Mutating a nanobody against a bacterial metallophosphoesterase

Target metallophosphoesterase: MNILFIGDIVGKIGRESVKKILPELRKELKLDFVIANAENTAHGSGITATVLDELKEARIDFFTSGDHAFKNKKHLNVFTDYPLVRPANYPPGVPGEGFKIVTVNGKNIAIINLIGRVFMRLDYDCPFRKIDEILANIDLLEKKIFAIIVDIHAEATSEKVCLSYYLDGRVSAVLGTHTHVMTADARILEKGTAYISDVGMVGAANSSLGIDKENIIKTFLEQIKYKHEIPEIGETIFNAVLLVIDDKTGRIKKIKPVVRSFKIN

Starting nanobody: QVQLAESGGGLVQPGGSLRLSCSASGGTSRLNAMGWYRQAPGKQRELVASISLFSPSITNYADSVKGRFTISRDNVEKRVYLEMNNLKPEDTAVYYCNARYLAEEYWGQGTQVTVSS

In silico complex, binder last:
């Protein structure tokens, strides 16, 4: 089974890049299922029904999110109406679910979203203790779970790396998101869990992490806040990872970085 | 390779008690859960009880055994126990130890439990 996990999709230019690249990529890699982090899809921050409809039409099958999941309070129904999870370690009582089980080619896949706490703005619950709770409940289900995929949306590399060692041999993959820069550390850990510290983004290539670089440079020079604008045209980078899963065992045979470029005119 | 060894089956009178034991060996660090299934003659194998190997006190029971059977574990040895109390003739079956990791399942050889009037 071939699963693609697309990193943070940033704004309209990021969504347009997905629409151009993904159809060919599905054929090239013989993809069975496509997951993406959607928290930056609406103008660089947040999620709406309209952008999820657009991305589903482009053949993204499932969505994860992060610290901007609830940015658009008018669109909280997306967590009910769409194949979408939000970080499980938000406080109790928030909209949506922290994990969902989907069926792909007759096989059940659990997709879990977590958020880090180190250098993050809000007081989330512990992601380590939350995932233990989720895994224990999954282990007691009568239905057979083929694979477990974790999106850890986090700033601190050490928190992501330590979570991956904590989960090694307990889940299929731990995939980092949030920093928008693909890391060069894609690997299978000692007990068989696939890991990458950050999948990276899909967005404007000549930018500050998807944002117009001129205003961000000016902010660093002056320590005065300037408007964050997303480039509408230009070169894009498309960052994803391919997970090749053994159909018999559910173990990850291979984790491969997938990088493409496309110019939006 | 994960191997499961069961013990503690036998013949018991209605209302009696038995304790089943299962030990897992050979590459057990990846196991997520262990439990007991049973198969009566002419019936399909059914879940009796299961326990998480990562979260203490997370257990599941078939409705037919709730309040009579208790699953527990030894955290050090990857060993699980099934305490069976107030046994009934309908509990007569071959009891199988099960261990799991994702799509991978491991089974013991089974132990016969017979509750005879």
């Amino acid at each position: 089974m071939n699963i693609l996990f697309i990193g943070d999709i940033v704004g309209k230019i990021g969504r347009e890049s997905v629409k151009k690249i993904l159809p060919e990529l599905r054929k090239e890699l013989k993809l069975d299922f496509v997951i993406a982090n959607a928290e930056n899809t609406a103008h660089g921050s947040g999620i709406t029904a309209t952008v999820l409809d657009e991305l589903k039409e482009a053949r993204i099958d499932f969505f994860t999110s992060g610290d901007h999941a609830f940015k658009n309070k008018k669109h909280l129904n997306v967590f009910t109406d769409y194949p979408l999870v939000r970080p499980a370690n938000y406080p109790p009582g928030v909209p949506g679910e922290g994990f969902k089980i989907v069926t792909v080619n007759g096989k059940n896949i659990a997709i879990i979203n977590l958020i880090g706490r180190v250098f993050m703005r809000l007081d989330y619950d512990c992601p380590f203790r939350k995932i233990d709770e989720i895994l224990a409940n999954i282990d007691l289900l009568e239905k057979k779970i083929f694979a477990i995929i974790v999106d850890i949306h986090a700033e601190a590399t050490s928190e992501k790396v330590c979570l991956s060692y904590y989960l090694d041999g307990r889940v299929s993959a731990v995939l980092g998101t949030h920093t928008h820069v693909m890391t060069a550390d894609a690997r299978i850990l000692e007990k068989g869990t696939a890991y990458i510290s950050d999948v990276g983004m899909v967005g404007a290539a000549n930018s500050s992490l998807g944002i117009d670089k001129e205003n961000i440079i000016k902010t660093f020079l002056e320590q005065i806040k300037y408007k964050h604008e997303i480039p509408e045209i230009g070169e894009t980078i498309f960052n994803a990872v391919l997970l090749v899963i053994d159909d018999k065992t559910g173990r990850i045979k291979k984790i491969k970085p997938v990088v493409r470029s496309f110019k939006i005119n | 390779q994960v191997q499961l060894a069961e013990s503690g089956g036998g013949l018991v009178q209605p209302g009696g008690s038995l304790r089943l034991s299962c030990s897992a060996s050979g590459g057990t660090s990846r196991l997520n859960a262990m439990g007991w299934y049973r198969q009566a003659p002419g019936k399909q194998r059914e879940l009796v009880a299961s326990i998480s190997l990562f979260s203490p006190s997370i257990t599941n029971y078939a409705d037919s055994v709730k309040g009579r059977f208790t699953i527990s574990r030894d955290n050090v040895e990857k060993r699980v126990y099934l305490e069976m109390n107030n046994l009934k003739p309908e509990d007569t079956a071959v009891y199988y130890c099960n261990a799991r990791y994702l799509a991978e399942e491991y089974w013991g050889q089974g132990t016969q439990v017979t509750v005879s009037s």

The site comprises a target helix around residues 132 to 140, the loop after it, and nearby segments around Arg170, Lys191 and Thr249. Numbering is sequential along each chain, rather than by an antibody scheme. All structures and binding effects here are computed, not measured. Each variant is compared with the parent sequence, the best design so far, which begins as a nanobody with no reliable pose.

The first variant carries Ala103Glu in CDR3, where the alanine has no assignable contacts. It underperforms in silico. The pose remains uncertain, so no structural reason can be given.

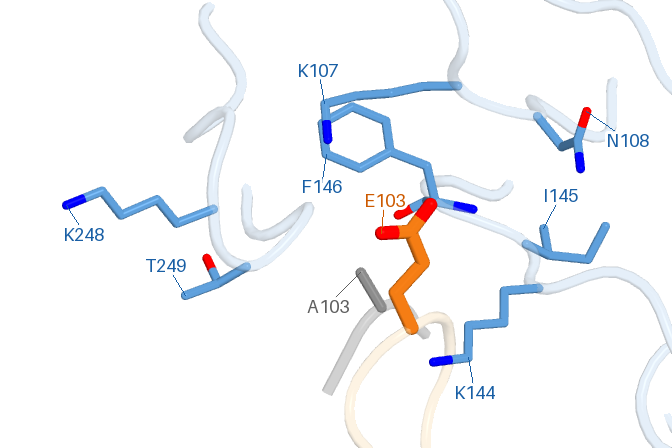
Ala103Glu near target Ile145, Phe146 and Thr249, with the old side chain gray, the new one orange and target residues blue. Only one of the repeated predictions is pictured each time, with dashes for its possible hydrogen bonds; the text goes by what most predictions agree on, which may be fewer bonds.

Arg100His replaces another CDR3 residue with unknown partners. This variant also underperforms, again without a dependable pose to explain why.

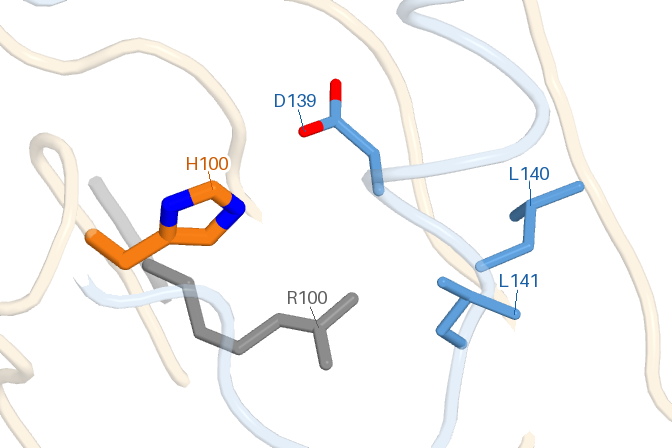
Arg100His with target Asp139, Leu140 and Leu141.

Tyr106Arg exchanges a CDR3 aromatic ring, likewise unplaced, for a positive charge. The result falls below the parent in silico, and its placement stays unresolved.

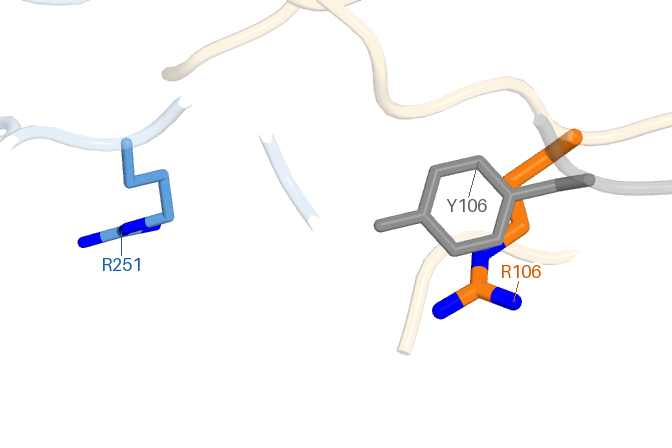
Tyr106Arg with target Arg251.

Ile58Lys in CDR2 and Tyr101Arg in CDR3 come together, neither old residue having established contacts. The pair outperforms in silico and becomes the parent sequence. A credible pose now appears, with Lys58 lying against target Ala136, Asn137 and Leu140 and hydrogen bonding to Asn137. Lysine plausibly suits this helix by combining a nonpolar stem with a polar tip. Arg101 sits near the like charge of target Arg251, and the mutations' separate effects are unknown.

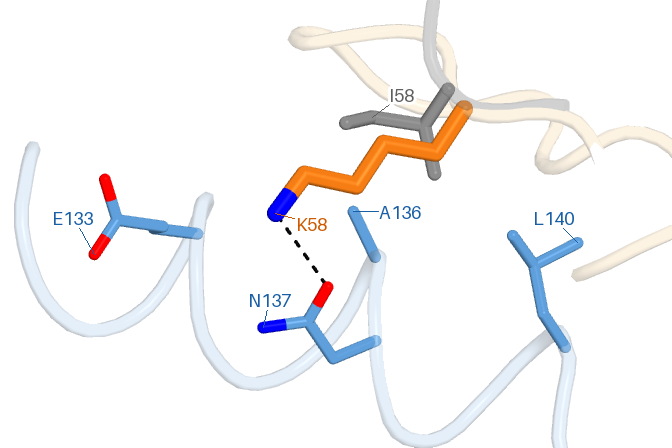
Ile58Lys with target Ala136, Asn137 and Leu140.

The next variant combines Asn32Arg in CDR1, Ser52Thr and Ser55Lys in CDR2, and Arg100Lys. In the parent, Asn32 rests on target Asp139, Ser52 contacts Ala136 and Leu140, Ser55 grazes Asp132, and Arg100 hydrogen bonds to the Leu141 backbone. The combination outperforms in silico, and all four mutations are kept.

Arg32 forms a salt bridge with target Asp139 and a hydrogen bond to the Arg170 backbone, while Lys100 bonds to the backbones of both Asp139 and Leu141. Thr52 keeps the serine's contacts, and Lys55 remains peripheral. Binder Arg30 also shifts its hydrogen bond from the backbone of target Asp168 to that of Lys191. The richer bonding around Asp139 may help, though this variant isolates no single mutation.

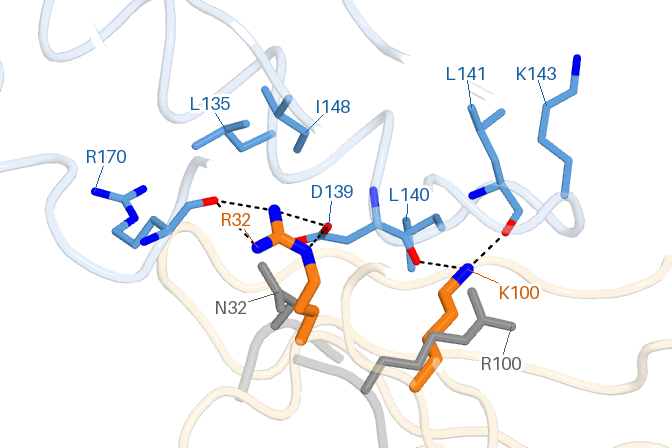
Arg100Lys and Asn32Arg with target Asp139, Leu141 and Arg170.

Ser50Met alters a CDR2 residue that only brushes target Leu140. It outperforms the parent in silico and is carried forward. Methionine packs against the leucine, probably covering a hydrophobic surface that serine is too short to reach fully.

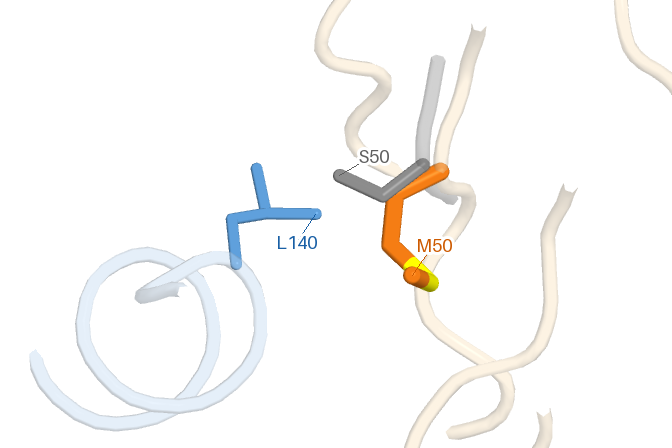
Ser50Met with target Leu140.

Glu104Lys reverses a CDR3 charge in marginal contact with target Lys248. Outperforming in silico, this variant becomes the parent sequence. Lys104 only skims target Lys144, Lys248 and Thr249, and binder Glu105 loses its packing against Lys144. These contacts do not explain the gain.

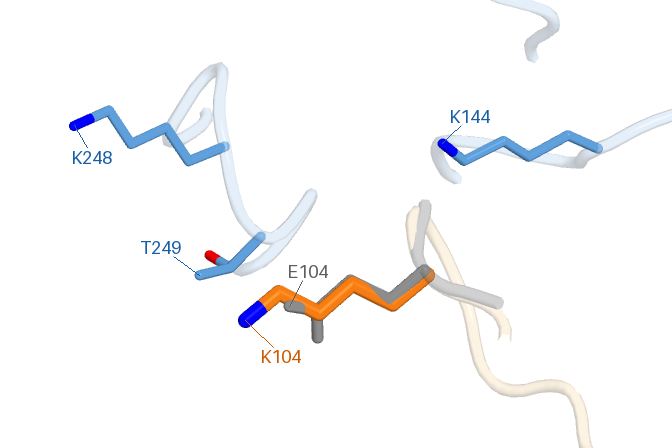
Glu104Lys with target Lys144, Lys248 and Thr249.

Arg32Asn restores the original residue where arginine pairs with target Asp139 and bonds to the Arg170 backbone. The variant underperforms by a wide margin and is discarded. Asparagine still touches and hydrogen bonds to Asp139, but both the salt bridge and the link to Arg170 disappear. This isolated reversal suggests that arginine's charge and reach matter.

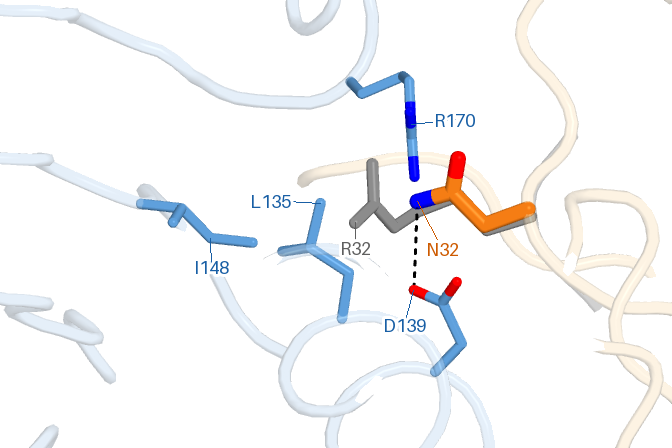
Arg32Asn with target Asp139 and Arg170.

Leu102Gln changes a CDR3 side chain nestled against target Ile145 and Ile148. In silico it underperforms severely. Glutamine hydrogen bonds to target Ser172 and the backbones of Phe146 and Gly250, but gives up the isoleucine packing. The new bonds apparently cannot repay that loss, perhaps because burying an amide means stripping away its water.

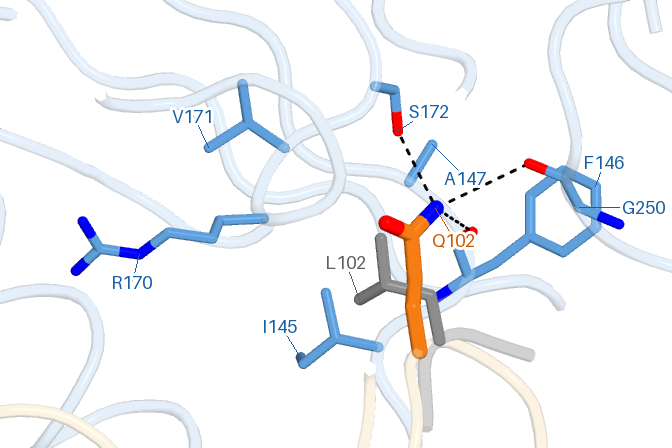
Leu102Gln with target Ile145, Phe146, Ile148, Ser172 and Gly250.

Arg30Gln and Arg32Gln neutralize two CDR1 charges. Arg30 bonds to the backbone of target Lys191 near Arg251, while Arg32 links Asp139 and Arg170. The variant greatly underperforms, and no reliable pose survives. Losing the Arg32 salt bridge is a likely contributor, leaving the importance of Arg30 unsettled.

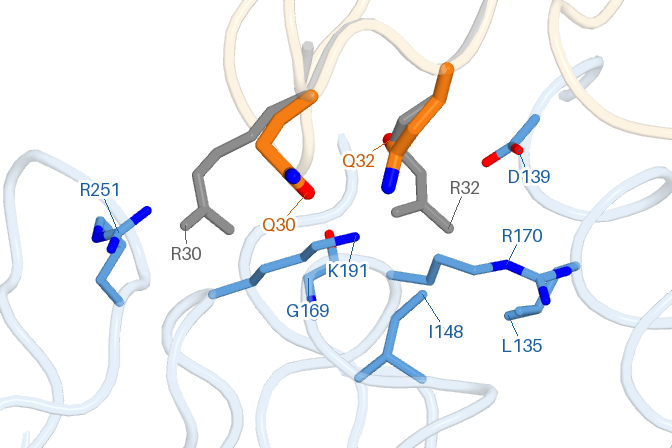
Arg32Gln and Arg30Gln laid onto the parent's pose, with target Asp139, Arg170, Lys191 and Arg251.

Arg32Pro, Phe54Asp, Pro56Thr and Leu102Trp span all three CDRs. Besides the Arg32 salt bridge, they affect Phe54 against target Arg170, Pro56 against Asp132 and Ala136, and Leu102 against the two isoleucines. Together they fall far below the parent in silico. The pose becomes uncertain; proline cannot form the salt bridge and tryptophan may be too bulky, but the causes cannot be separated.

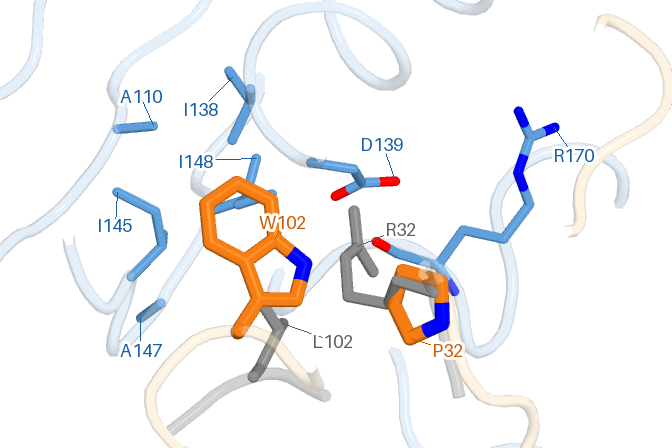
Leu102Trp and Arg32Pro laid onto the parent's pose, with target Asp139, Ile145, Ile148 and Arg170.

Lys55Tyr replaces a CDR2 residue in light contact with target Asp132 and Arg170. The variant matches the parent approximately and is not adopted. Tyrosine packs against Asp132, and its backbone hydrogen bonds to Arg170. Since these additions bring no clear gain, the position seems tolerant.

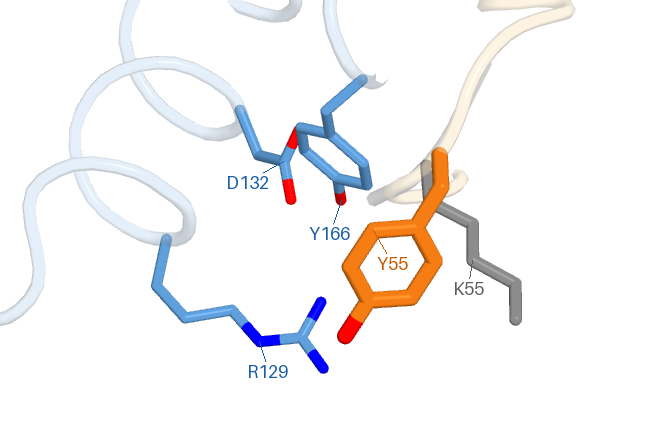
Lys55Tyr with target Arg129, Asp132 and Tyr166.

Another variant joins Ile51Val and Thr52Tyr in CDR2 with Arg101Pro and Leu102Arg in CDR3. Ile51 and Arg101 merely graze target Leu140 and Ile145, respectively, whereas Thr52 packs against Ala136 and Leu140, and Leu102 against Ile145 and Ile148. The set underperforms heavily in silico. No dependable pose remains. A charge in the leucine's hydrophobic seat is one plausible cause, although tyrosine could crowd the helix and proline could distort CDR3.

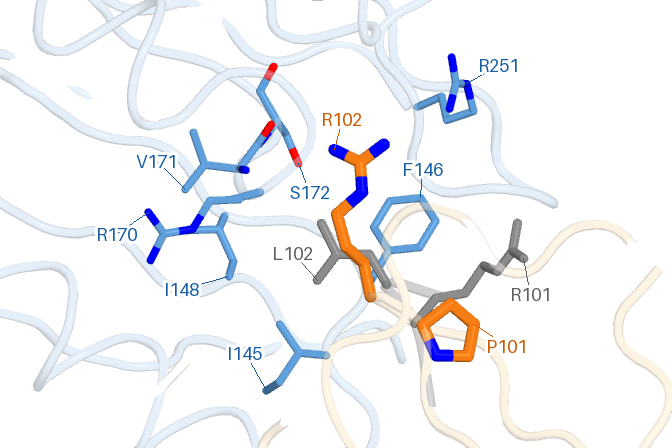
Leu102Arg and Arg101Pro laid onto the parent's pose, with target Ile145, Ile148 and Arg170.

Pro56Leu changes the CDR2 residue resting on target Asp132 and Ala136. Performance in silico is essentially level, so the parent stays. Leucine keeps those contacts and reaches target Glu133, while binder Lys55 gains contact with Tyr166. Extra hydrophobic bulk probably offers little beside these acidic side chains.

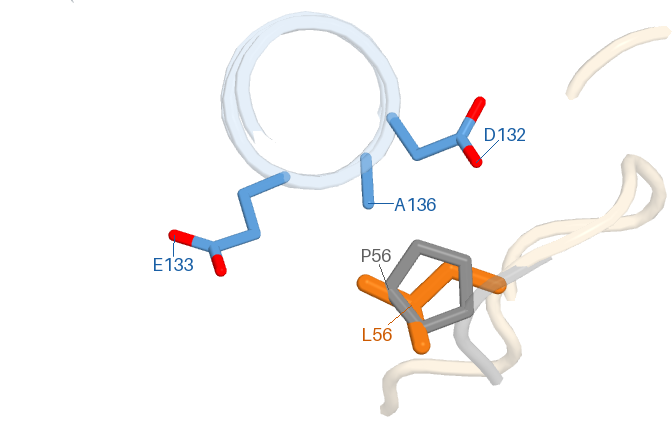
Pro56Leu with target Asp132, Glu133 and Ala136.

Ala103Gly removes a CDR3 methyl group at a residue that packs against target Phe146 and Thr249 and shares a backbone hydrogen bond with Ile145. It underperforms in silico. Glycine preserves the hydrogen bond but loses the packing, and may also loosen the loop. The earlier glutamate result, though obtained without a reliable pose, is likewise consistent with a preference for a small nonpolar side chain.

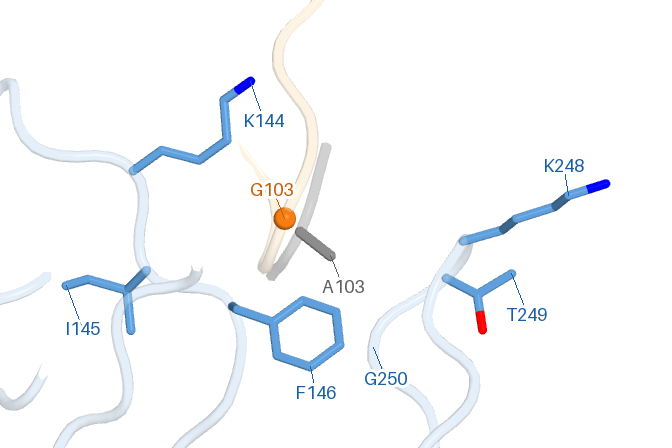
Ala103Gly with target Ile145, Phe146 and Thr249.

The best design is therefore the parent established by Glu104Lys, which also carries Asn32Arg, Ser50Met, Ser52Thr, Ser55Lys, Ile58Lys, Arg100Lys and Tyr101Arg. It far outperforms the start in silico and has a confidently predicted interface.

Final nanobody: QVQLAESGGGLVQPGGSLRLSCSASGGTSRLRAMGWYRQAPGKQRELVAMITLFKPSKTNYADSVKGRFTISRDNVEKRVYLEMNNLKPEDTAVYYCNAKRLAKEYWGQGTQVTVSS

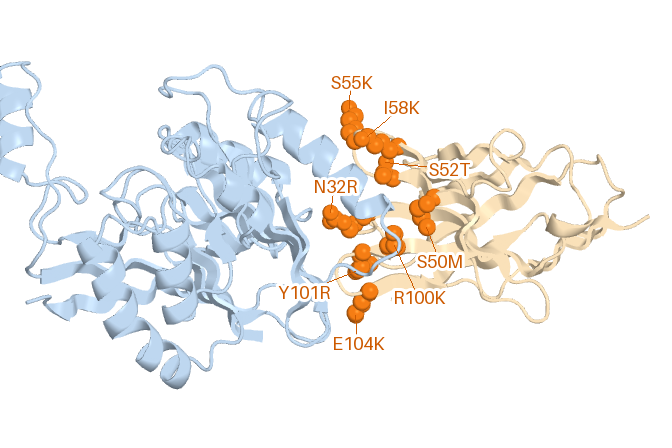
The final complex, with the target pale blue, the binder pale orange and side chains that differ from the start as orange spheres.

The predictions favor a binder with a long positive side chain at position 32, where arginine reaches target Asp139 and the Arg170 backbone. They also favor hydrophobic packing: Leu102 against target Ile145 and Ile148, Met50 against Leu140, and a small Ala103 against Phe146 and Thr249. Lys58 bonding to target Asn137 and Lys100 bonding to the Asp139 and Leu141 backbones support the modelled interface, although neither lysine is tested alone. Lysine is preferred to glutamate at binder position 104 for unclear reasons, and positions 55 and 56 tolerate the substitutions tried. The changes to avoid, on these predictions, are neutralizing Arg32, making position 102 polar even in exchange for hydrogen bonds, and stripping the methyl group from Ala103.